Biochemist: The target is YbeY, an endoribonuclease from Myxococcales, or possibly one domain of it. The site combines histidine-bearing helices, strand residues and a proline-containing loop.

The target sequence is: MTPRIDLAVERTGVLTPARVRALARRVRKAARAMGCIPEEIDGIELRIVDDPRMQELKAAHLGVAEATDVLAFPAGDALPGEEAPGLGEVVLNRDAVARQAVRPGPDGWLDEATSLAIHGVAHLMGHDHHPRQAARRMLACERRGSRAVGLPCVRPYGGQ

The starting 82-residue minibinder is: DIEKLIERVIRAIRSLDPNSEIKVIKKGDDYYLSATFSSRSDIRRLARSPSIEVVYLSDSDDDDSLLRVILLVKPRPRKPYI

Co-folded model of the target and the binder:
């Protein structure tokens, strides 16, 4: 996959092409460990936006003008003859990732971005963090992905 | 996005009916596809998508005749997850 970077994010110059490629490699490796097949992994779109764009997306699709950290847009229904439907799109908020990162600097950003992308991929696979039984399965799925790429403990989503 | 959706629908039509005669029609902000089919069931399979609405279907008494359909194609965004 090649991540799509919004112009407002690209213009800051903070997110280098090398870091974007590293994120893509880690997300692919994590998705494989989470149980995605190659066709599904190739069908994951990754997009990086800023606070204003995330606020717009959340308002447009969820009715709340709030800049969140990640949105996962499941693919629509497959049309006839589509043999390998994509899973959908994960949209990461570069600014929220930076605020939430435990370690400073580009490596800390990359770890947090990867963790949130894993969360988004779990949603695209059909997981949900409601009710509690589903939340347990989702957390286990996210932990498999995180372990595969050397990330530490996965935090429960929504706990901030 | 609409352009990618149109391409997907065209591929789906060709998958269902390789001989389909397909035209893209833009009217204002809306995109339509005019297509021919030899089977009503293929039209029904295609129209199950929420992004596709059948706005015209020829009513032929002749089973050997091609059916003409006009499809309105619109993105129907799904609710995202946080």

Structural biologist: Every structure and binding effect here is computed, not measured. The binder's first helix lies against target L79 and P80, while its C-terminal tail reaches target H119, H123 and H129. Each step is compared with the incumbent, the best design so far.

Biochemist: Consider Y81T with I82T. Binder Y81 packs on target P74 and H123, with a backbone hydrogen bond to A72. Binder I82 touches target L62 and Y157, its backbone bonding to the three histidines. Does the pair raise, lower or preserve binding?

Structural biologist: Lowers it sharply, by prediction, leaving no reliable pose. Two small threonines probably sacrifice packing, though neither can be blamed alone.

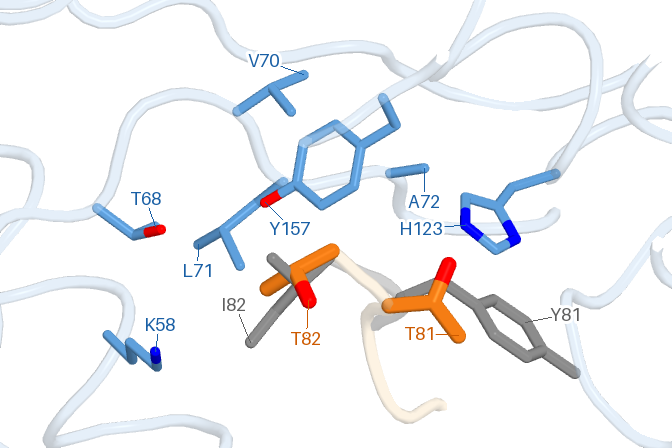
Binder I82T and Y81T near target A72, H123 and Y157, with old side chains gray, new ones orange and target residues blue. Dashes in these pictures mark polar contacts in a single prediction; some don't hold up in repeat predictions, and the text doesn't count them.

Biochemist: Give a verdict on A12V, where the first helix rests on target L79: tighter, looser or the same?

Structural biologist: Predicted looser, with no dependable pose. Branched valine may crowd a close contact, and it suits helices less than alanine.

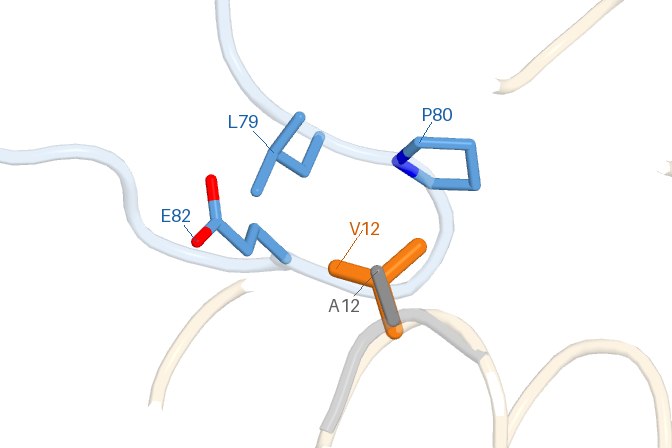
Binder A12V, overlaid on the earlier pose, near target L79, P80 and E82.

Biochemist: Is L16Y with L46Q likely to gain or lose affinity? Binder L16 packs on target P80, which binder L46, in the second helix, only grazes.

Structural biologist: Likely to lose a great deal, and the pose becomes uncertain. Added bulk or polarity may spoil the nonpolar surface around that proline.

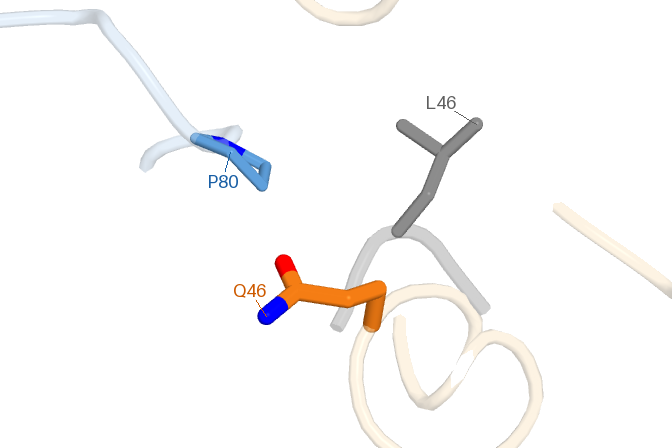
Binder L46Q, overlaid on the earlier pose, near target P80.

Biochemist: Consider S51Y with I82Q. The binder's loop serine has no lasting contact, and its isoleucine lies against target L62 and Y157. What happens to binding?

Structural biologist: Predicted binding rises, making this the incumbent. Binder Y51 packs on target D77 and L79 and hydrogen-bonds to D77's backbone. Binder Q82 hydrogen-bonds to target K58 and T68, keeping the histidine bonds. Binder S15 gains a bond to target P80's backbone, while binder A12 leaves target L79. Tyrosine's reach and glutamine's amide could both help.

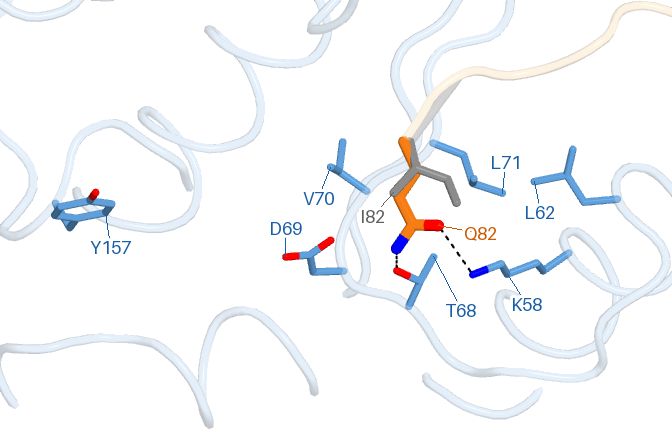
Binder I82Q near target K58, L62, T68 and Y157.

Biochemist: Your verdict on L16Y with R78E? Binder L16 sits on target P80; the tail's R78 packs on target F73 and forms a salt bridge with E89.

Structural biologist: Much looser in the model, without a trustworthy pose. Glutamate may repel target E89, but L16Y could also be responsible.

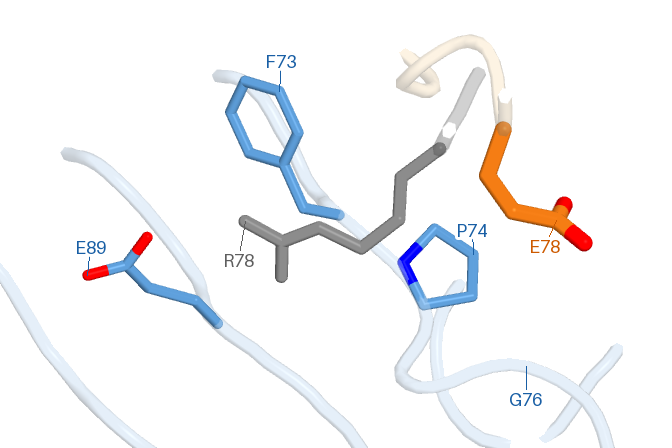
Binder R78E near target F73, P74 and E89.

Biochemist: Assess I13T, at a first-helix position with no steady target contact.

Structural biologist: Affinity probably holds, and the incumbent stays. The threonine makes no contact either. Binder S15 loses its hydrogen bond, suggesting that bond matters little.

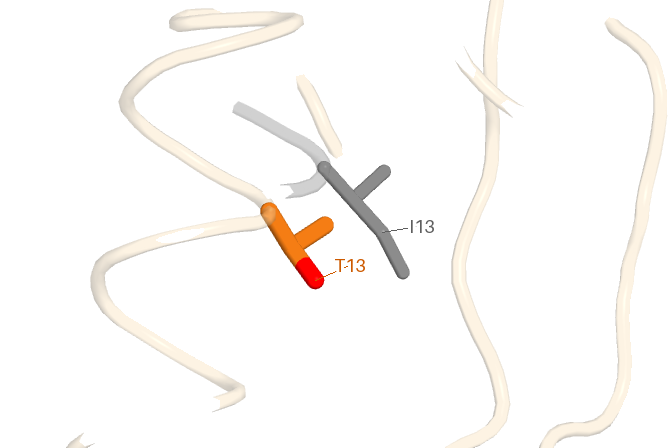
Binder I13T, with no target residue close enough to draw.

Biochemist: Consider Y81W, replacing the ring against target P74 and H123. Does it raise, lower or preserve binding?

Structural biologist: Lowers it, in the prediction. Tryptophan keeps that packing and the backbone bond to target A72, and adds target D128. The contacts don't explain the loss; perhaps the larger ring fits awkwardly.

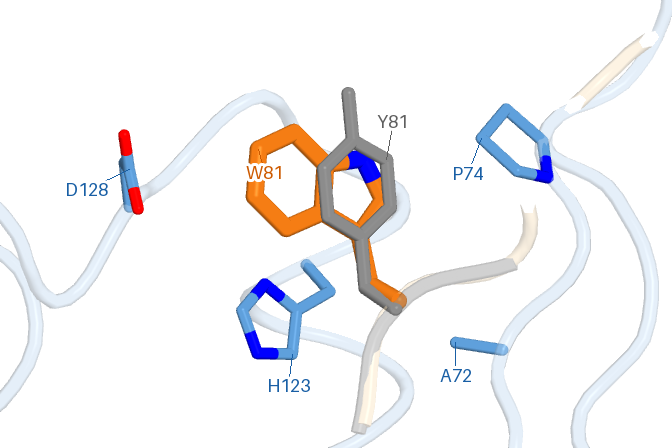
Binder Y81W near target A72, P74, H123 and D128.

Biochemist: L16F with Q82R: tighter, looser or the same? The leucine touches target P80, and the glutamine bonds to target K58 and T68.

Structural biologist: Predicted far looser. Binder F16 still touches target P80, but binder A12 and S15 lose it, while binder V9 and A12 pick up target L79. Binder R82 trades glutamine's partners for target V70, Y157 and a salt bridge with D69. A shifted helix or the lost glutamine bonds might outweigh these gains.

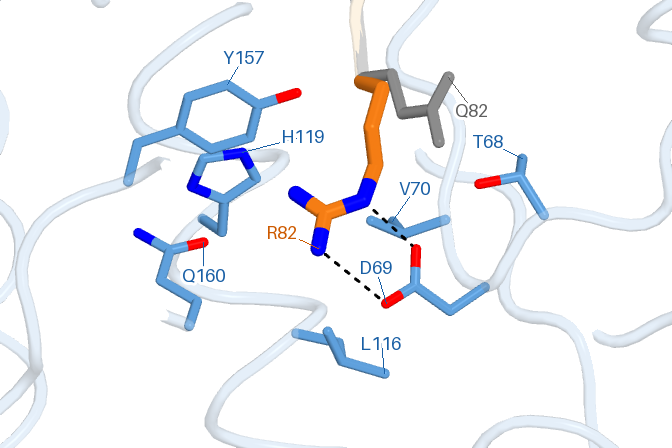
Binder Q82R near target D69, V70, H119 and Y157.

Biochemist: Assess L46A with Y51H. Binder L46 now packs on target P80, and binder Y51 covers target D77 and L79.

Structural biologist: Likely to lose affinity. Both smaller replacements merely brush the target, and the tyrosine's hydrogen bond disappears. Binder I52 reaches target L79, but binder P50 leaves target D77. Thinner coverage of this loop is a plausible cause.

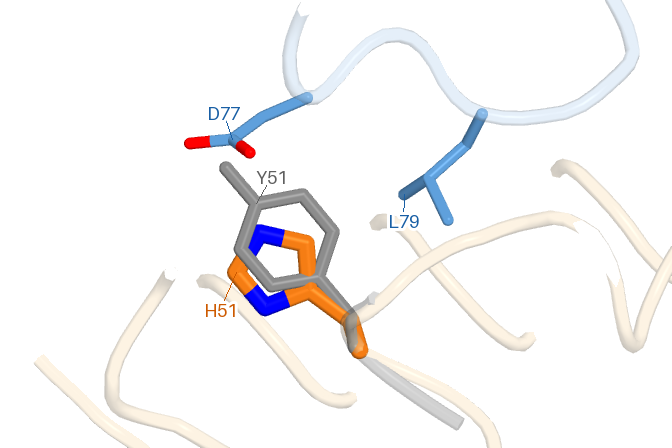
Binder Y51H near target D77 and L79, with the old binder overlaid on the new pose.

Biochemist: Consider I2V in the first helix and S39D in a loop, neither position steadily touching the target. Does binding change?

Structural biologist: It is predicted to be preserved. Both replacements stay clear of the target, and neither is carried forward.

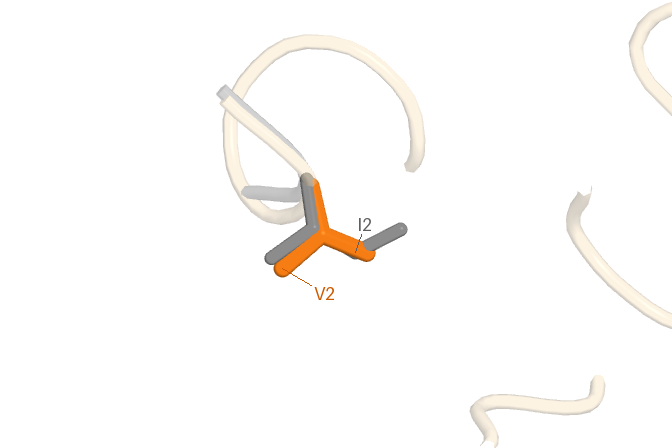
Binder I2V, with the old binder overlaid on the new pose and no target residue close enough to draw.

Biochemist: Give a verdict on L57M with L72H, binder strand positions away from the interface.

Structural biologist: About the same in the model, presumably because neither new side chain engages the target. The incumbent stands.

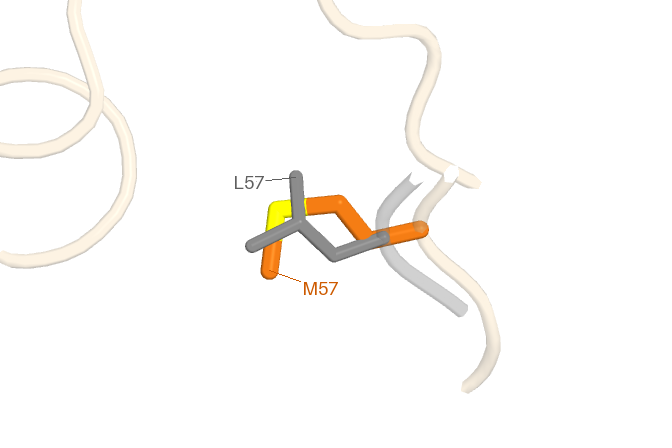
Binder L57M, with no target residue close enough to draw.

Biochemist: Is P80V likely to gain or lose affinity? The binder's own proline, in its tail, packs on target H61, L62, L71 and F73.

Structural biologist: Likely to gain, and it becomes the incumbent. Valine touches the same residues, so the contacts alone give no explanation. It may fill this largely hydrophobic patch better, or let the tail adopt a more extended backbone.

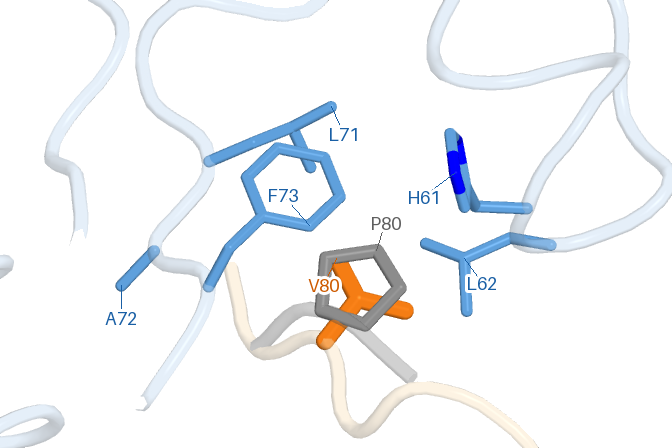
Binder P80V near target H61, L62, L71 and F73.

Biochemist: Consider V9T with L16N. In the first helix, the valine skims target L79 and the leucine meets target P80. Is binding raised, lowered or preserved?

Structural biologist: Greatly lowered, by prediction. Binder T9 still skims the target, but N16 loses contact. Binder A12 also leaves target P80, and binder Y51 leaves target L79. Polar side chains probably suit this greasy contact poorly.

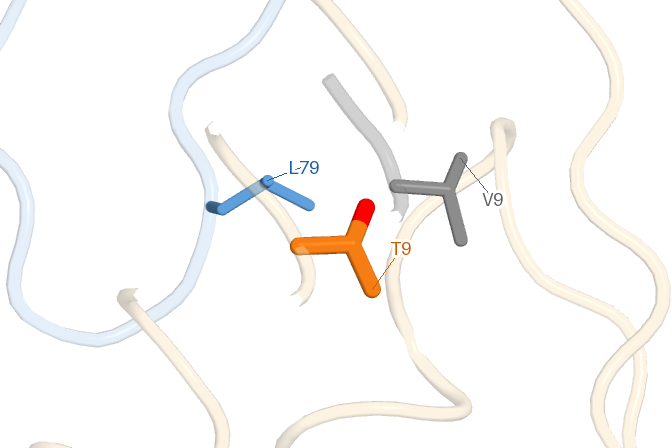
Binder V9T near target L79.

Biochemist: Your verdict on E21R with R45A? The binder's strand glutamate has no steady contact, and its second-helix arginine only brushes target P80.

Structural biologist: Predicted about the same, so the incumbent remains. Contacts are unchanged, suggesting these charges contribute little.

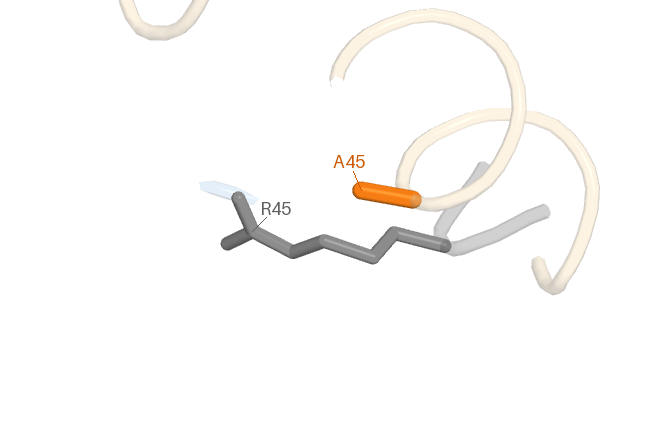
Binder R45A, with no target residue close enough to draw.

Biochemist: Assess S49I with Y81Q. The binder's loop serine grazes target L79, and its tyrosine lies on target P74 and H123.

Structural biologist: Likely to lose much affinity, with no credible pose. Glutamine lacks tyrosine's flat packing surface, although the isoleucine might also crowd the target loop.

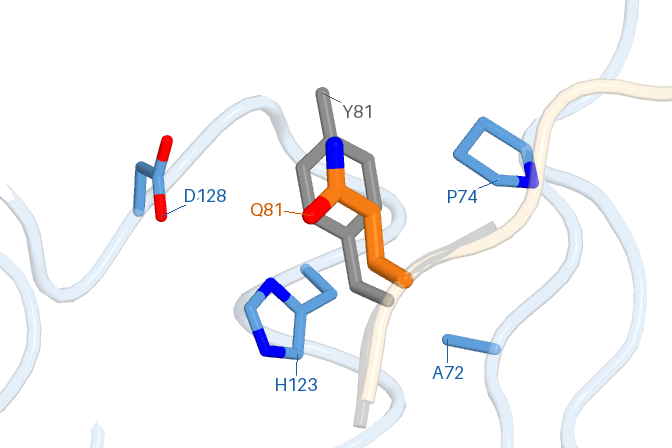
Binder Y81Q near target A72, P74, H123 and D128.

Biochemist: Consider Y32F, on a binder strand without steady target contact. What does it do to binding?

Structural biologist: Preserves it, as modelled. Phenylalanine makes no contact either, so the hydroxyl seems dispensable. The incumbent stays.

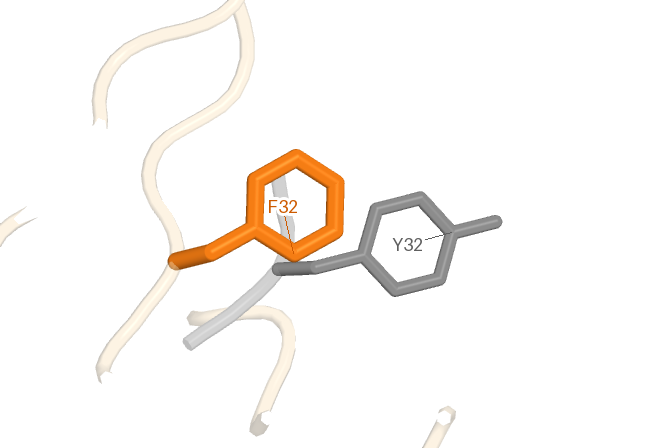
Binder Y32F, with no target residue close enough to draw.

Biochemist: Which design is best overall?

Structural biologist: The one carrying S51Y, I82Q and P80V, predicted to bind far better than the start, with a confidently modelled interface.

Its sequence is: DIEKLIERVIRAIRSLDPNSEIKVIKKGDDYYLSATFSSRSDIRRLARSPYIEVVYLSDSDDDDSLLRVILLVKPRPRKVYQ

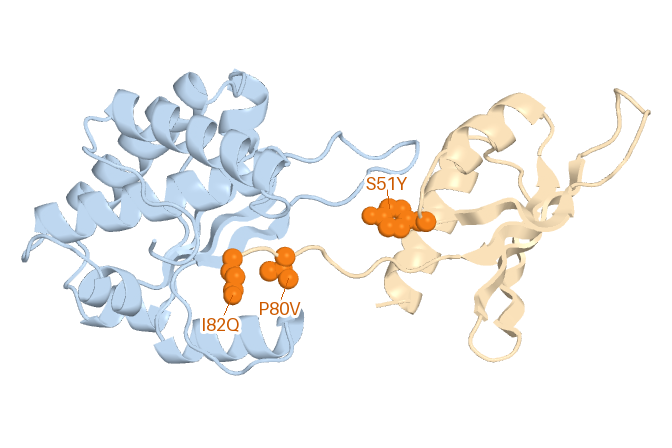
The final complex, with the target pale blue, the binder pale orange and side chains that differ from the start as orange spheres.

Biochemist: What does this target want from a binder?

Structural biologist: The predictions favor two gripping regions. In the binder's tail, they favor valine at 80 against target L62, L71 and F73, and tyrosine at 81 on target P74 and H123, its backbone paired with A72. The best design also has arginine at 78 facing target E89, and glutamine at 82 bonding to target K58, with its backbone meeting the three histidines.

At the target's loop, they favor small alanine at binder position 12, leucines at 16 and 46 around target P80, and tyrosine at 51 over target D77 and L79. Binder R8 pairs with target E82, though no substitution tests it.

They disfavor valine at binder position 12, tryptophan at 81 and, more tentatively because those substitutions come in pairs, aromatic or polar residues at 16, smaller side chains at 46, 51 or 81, glutamate at 78, and threonine or arginine at 82. Substitutions away from the interface offer no predicted gain.